Side-chain changes in a minibinder against a YbjN domain-containing protein

The binder covered a surface of the YbjN domain-containing protein from Ancrocorticia populi made up of an arginine-bearing helix, a neighboring strand and loop, and the N-terminal segment. The binder itself was a helical miniprotein of 93 residues. All structures and binding outcomes described here were computed, and none rests on a measurement.

Target sequence: MFGKKRERVIDDWQSLQDALIGDMDAEETGSGALSFTVEWKTEKRKRTVTVAYAPVGELGQIAYITAPIIESPRDAQVREAMEEAAKFLEGGVVFADGALSLRSSLPFQGMTRSGILRVIRQVAANADVLAASFEEEDEVAS

Starting binder sequence: SEEEKKKLIKELAEAAKKGDLKKQLKVALKLMEEFGADSHDDLFNKVFDLGISDENGSPKERAAALNFISYLIVNPEYRFKSLEEFKEYVESQ

In the starting model, binder helices 3 and 4 lay against target R118, R121 and Q122, while binder F48 reached target V38 and W40. Several binder residues gathered around target M1 and F2. Each new design was made from the best binder so far, called the working design.

1. E55T and S82L changed two binder loops. The backbone of E55 had hydrogen-bonded to target T42, and S82 had grazed target F2. The pair was strongly disfavored by the calculation and was dropped. Neither new residue held a steady contact, and binder M32, S39 and H40 lost target F2. A looser hold on the N-terminus may explain the result, though neither change could be singled out.

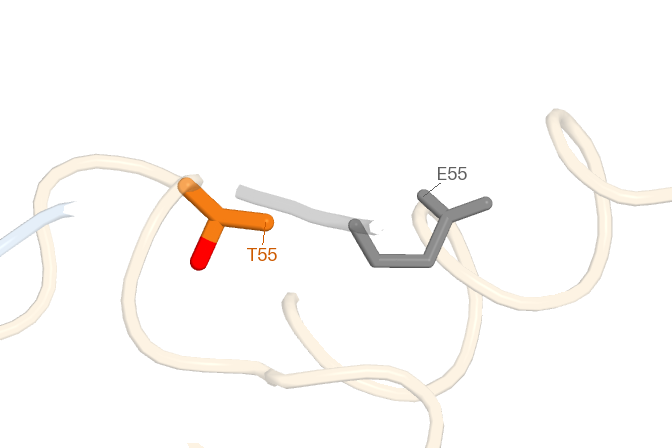
E55T, with the old binder laid onto the new pose; old side chains are gray, new ones orange and target residues blue, though none is near enough to appear here. These views use one predicted model apiece and draw its polar contacts as dashes; the text follows the consensus of the predictions, so the two can differ.

2. F44L shortened a helix 3 residue lying against target R118, R121 and Q122, and F80Q replaced a loop residue touching target M1 and F2. This design was predicted to be very damaging. Binder L44 no longer reached target Q122, and Q80 made no lasting contact. Losing either aromatic ring could have been responsible.

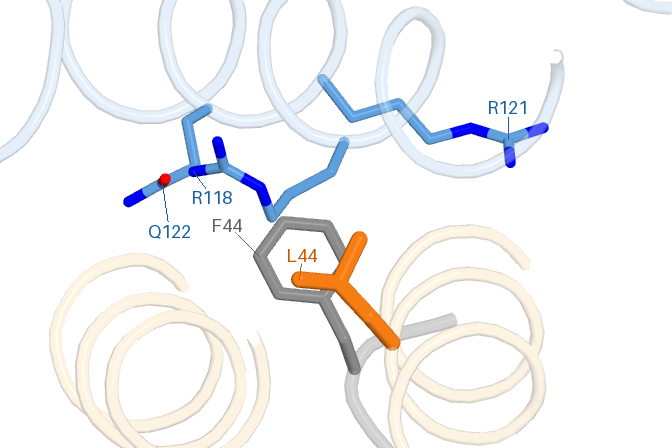
F44L beside target R118, R121 and Q122.

3. H40D and N45Q both lay in helix 3, where H40 had rested against target F2 and N45 had hydrogen-bonded to target R121. The combination was computed to be favorable and became the working design. Binder D40 touched target M1 and F2 and formed hydrogen bonds with the F2 backbone, while Q45 kept only packing against target R121. Better anchoring of the N-terminus was a plausible cause, although the changes were not tested separately.

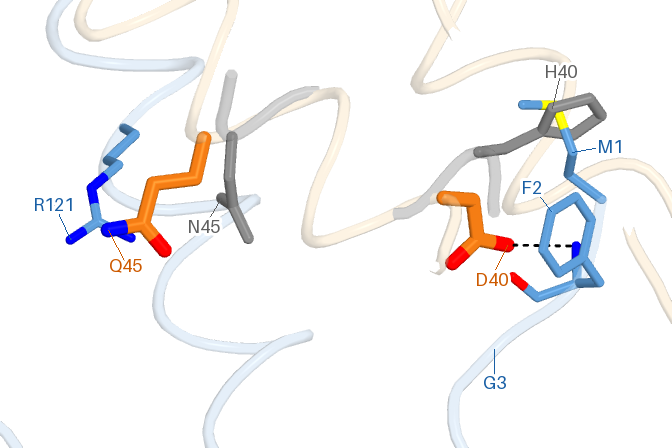
H40D and N45Q with target M1, F2, G3 and R121.

4. L83K put a charge in helix 5, where leucine had touched target F2. The change was predicted to be tolerated, without advantage, so leucine stayed. Lysine met the same ring, probably through the hydrocarbon portion of its side chain.

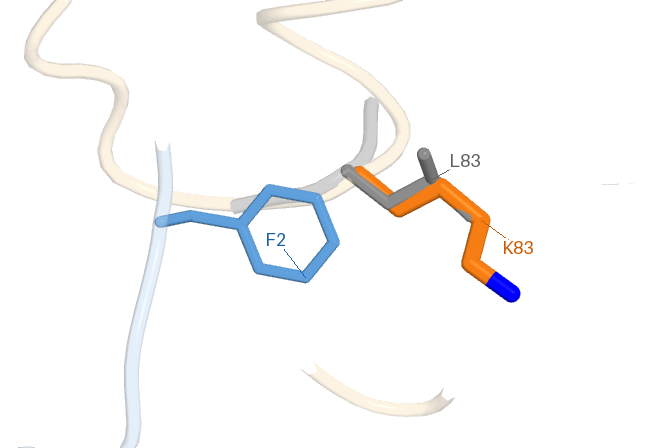
L83K next to target F2.

5. M32E altered a helix 2 contact with target M1 and F2, and F48I altered a helix 3 contact with target V38, W40, R121 and A125. The calculation strongly disfavored the pair. The binder could not be placed reliably, leaving its new contacts unknown. Either a charge beside nonpolar residues or the loss of a ring spanning strand and helix might have been the cause.

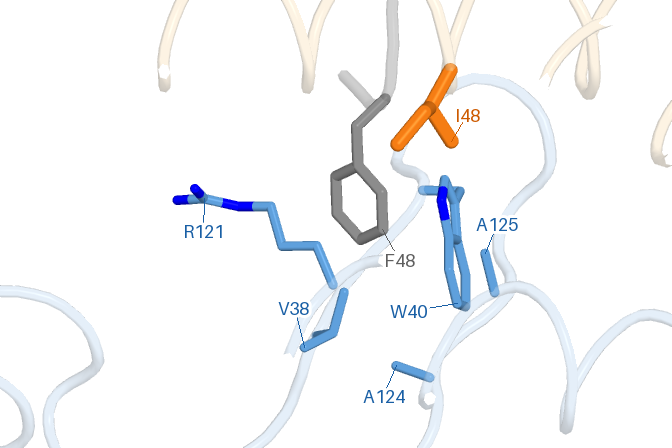
F48I with target V38, W40, R121, A124 and A125.

6. S70E, in helix 4, was combined with F80I. Serine had hydrogen-bonded to target R118 and Q122, and phenylalanine had held target M1 through packing and a backbone hydrogen bond. The result was computed to be highly unfavorable. Binder E70 touched target L89 and formed a salt bridge with target R118, but I80 only brushed M1, which binder M32 and L72 also lost as a packing or hydrogen-bond partner. The new salt bridge apparently could not offset these losses.

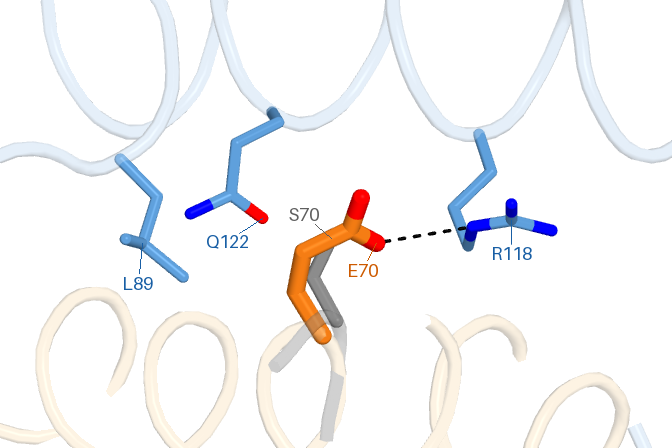
S70E with target L89, R118 and Q122.

7. F80L changed the same loop contact with target M1, this time alone. It was disfavored by the calculation. Leucine scarcely reached the methionine, and binder M32 lost contact with it too. This suggested that the size and shape of phenylalanine mattered beyond its hydrophobicity.

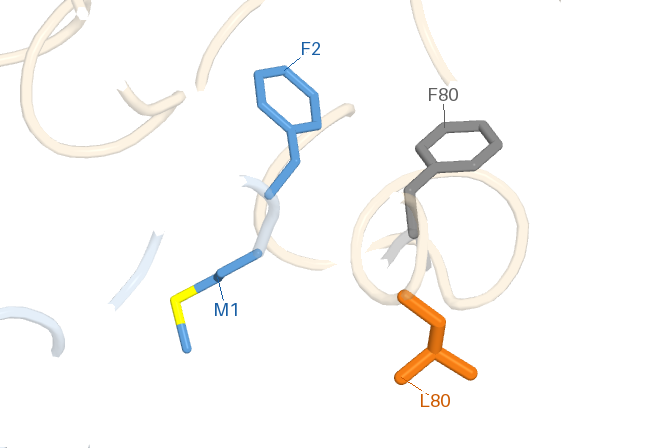
F80L near target M1 and F2.

8. I52K replaced a helix 3 residue whose backbone had hydrogen-bonded to target E43, and F86W enlarged a helix 5 residue touching target M1. Together they were predicted to be severely damaging. Binder K52 lay against target W40 and E43, but W86 had no stable contact, and binder D40 lost its hydrogen bonds to target F2. The larger ring may have disturbed the site around the N-terminus, though the lysine could also have contributed.

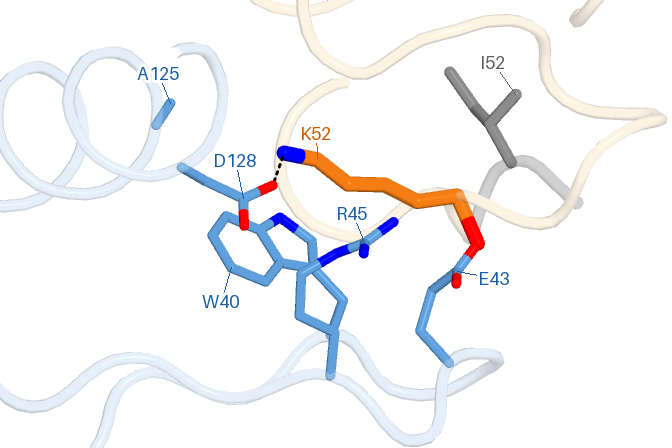
I52K among target W40, E43, R45, A125 and D128.

9. S39V changed a loop residue lying against target G3, and F86L removed the ring that met target M1. The design was computed to be very unfavorable. No dependable binding arrangement emerged. Branched valine might have crowded the target backbone, or leucine might have left the methionine poorly supported.

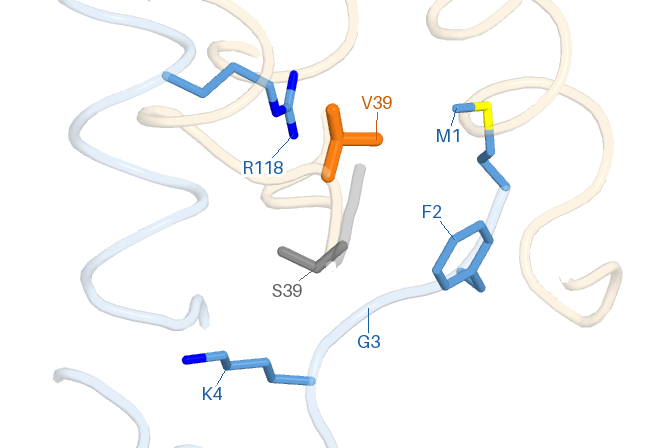
S39V laid onto the earlier design's pose, with target M1, F2, G3, K4 and R118.

10. S39R placed a long side chain at the contact with target G3, while L66D changed a helix 4 residue that had lightly touched target Q122 and A125. These changes were heavily disfavored by the calculation. The binder's placement was again uncertain. Arginine may have been too bulky, and aspartate may have disrupted the binder's own nonpolar packing.

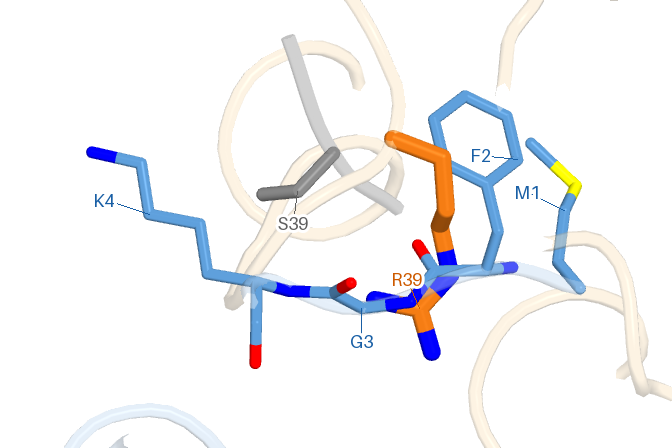
S39R laid onto the earlier design's pose, with target M1, F2, G3 and K4.

11. D40S replaced the aspartate that engaged target M1 and F2, and R79Y replaced a loop residue grazing M1. The pair was predicted to be damaging. Binder S40 kept the hydrogen bonds to target F2 but no longer packed against it, and Y79 remained peripheral. These modest differences did not clearly explain the outcome.

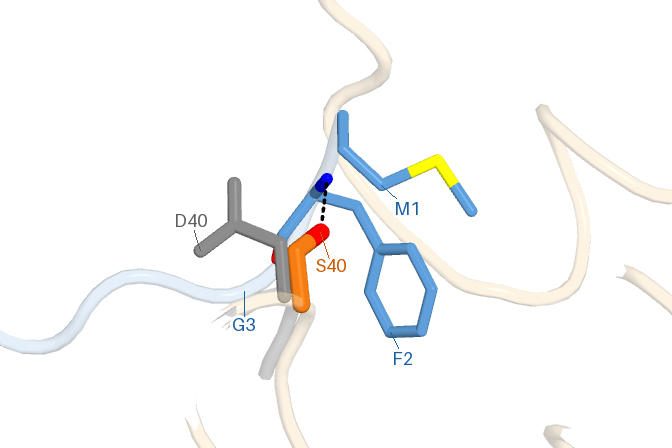
D40S beside target M1, F2 and G3.

12. Q45N restored the original residue where glutamine had rested against target R121, and S53K changed a helix 3 position with no steady target contact. The calculation favored this pair, and both changes entered the working design. Binder N45 hydrogen-bonded to target R121 and the backbone of target S114, and touched target L117. Binder D49 gained a salt bridge to R121, and binder I52 a backbone hydrogen bond to target K41. The new lysine only skimmed target K41 and T42. The shorter amide seemed to fit the target helix well, but its contribution was not isolated.

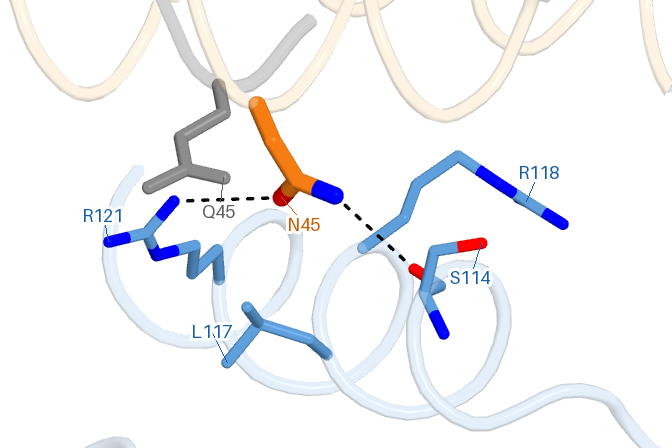
Q45N with target S114, L117, R118 and R121.

13. K53R and D54S changed the end of helix 3 and the following loop. Both old residues had brushed target T42, and the lysine also target K41. The design was computed to be roughly neutral and was not kept. Both replacements still only grazed T42, consistent with positions at the rim of the interface.

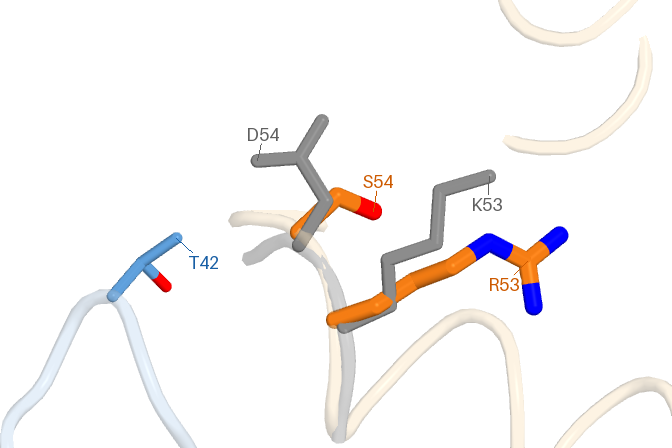
K53R and D54S near target T42.

14. R62Q removed a helix 4 charge that had formed salt bridges with target E43 and D128 while lying close to target R45. The change was predicted to be advantageous and was carried forward. Glutamine made only light contact with target W40 and R45. However, binder E55 now lay against W40 and formed a salt bridge with R45, and binder P59 reached target D128. Removing the arginine probably relieved repulsion and let the neighboring loop settle against the target.

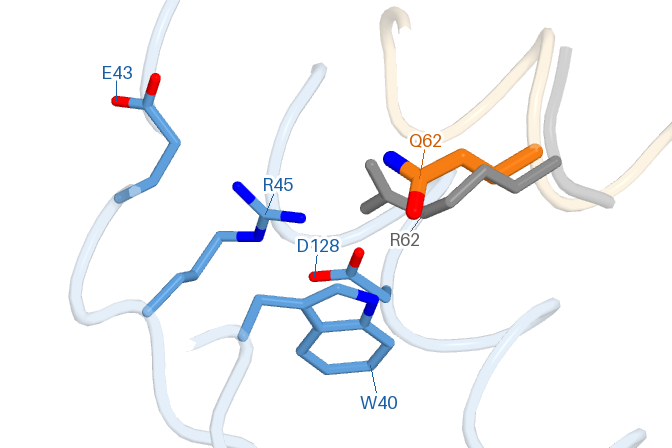
R62Q with target W40, E43, R45 and D128.

15. D41L replaced a helix 3 aspartate that had touched target S114 and G115 and formed a salt bridge with target R118. It was strongly disfavored by the calculation. Leucine still met S114 and R118 but could not pair with the charge, and binder D40 and N45 lost hydrogen bonds to the target backbone. The aspartate likely helped position this whole stretch of helix.

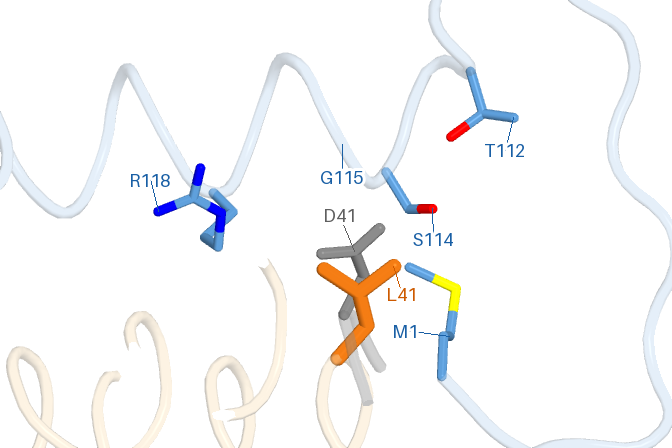
D41L with target M1, T112, S114, G115 and R118.

16. L43I and F48W both changed helix 3, where L43 had made no steady target contact and F48 had lain against target V38 and R121. The pair was predicted to be highly damaging and was discarded. Binder W48 added contact with target W40, but binder E55 lost its packing there, and the backbone of binder N45 lost its hydrogen bond to target R121. The larger ring may have displaced its neighbors, although an effect of isoleucine on the helix could not be excluded.

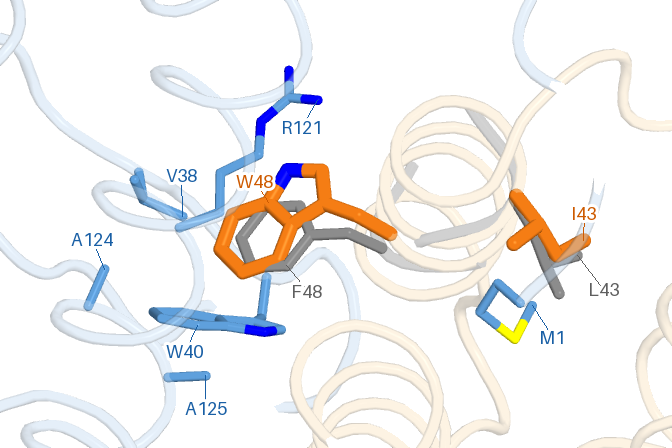
F48W and L43I with target M1, V38, W40, R121, A124 and A125.

Design 14 was the best overall and was strongly favored by the calculation over the start. It carried H40D, S53K and R62Q, with position 45 returned to asparagine, and its interface was predicted with confidence.

Final binder sequence: SEEEKKKLIKELAEAAKKGDLKKQLKVALKLMEEFGADSDDDLFNKVFDLGIKDENGSPKEQAAALNFISYLIVNPEYRFKSLEEFKEYVESQ

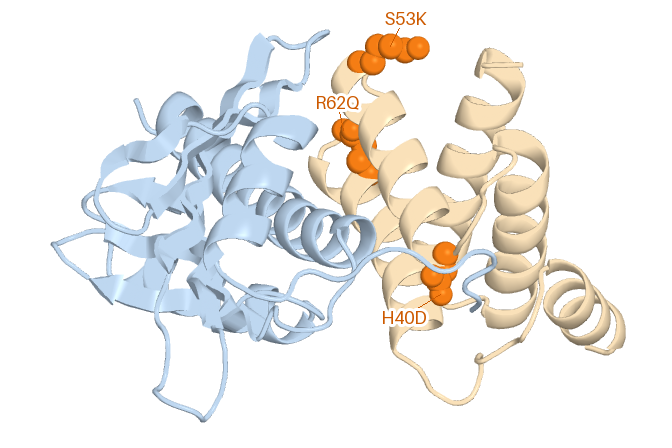
The final complex, with the target pale blue, the binder pale orange and side chains that differ from the start shown as orange spheres.

The predictions favored a binder that held three parts of this target together. At target M1, F2 and G3, they favored aspartate at binder position 40 and nonpolar support from binder M32, F80 and F86, with a small serine at 39. Of these, only F80 was tested alone. Along the target helix, they favored an acidic binder residue at 41 facing R118. The best design also used the short amide of binder N45, the charge of D49, the ring of F44 and the hydroxyl of S70 there. Near the target strand and loop, they favored phenylalanine at binder position 48 and neutral glutamine at 62, with binder E55 paired to target R45.

Binder positions 53, 54 and 83 appeared to allow some variation. The predictions argued against arginine close to target R45, a nonpolar residue at binder position 41 and removal of the ring at 80. Less certainly, because the changes came in pairs, they also argued against enlarging position 39 or resizing the rings at 44, 48 and 86.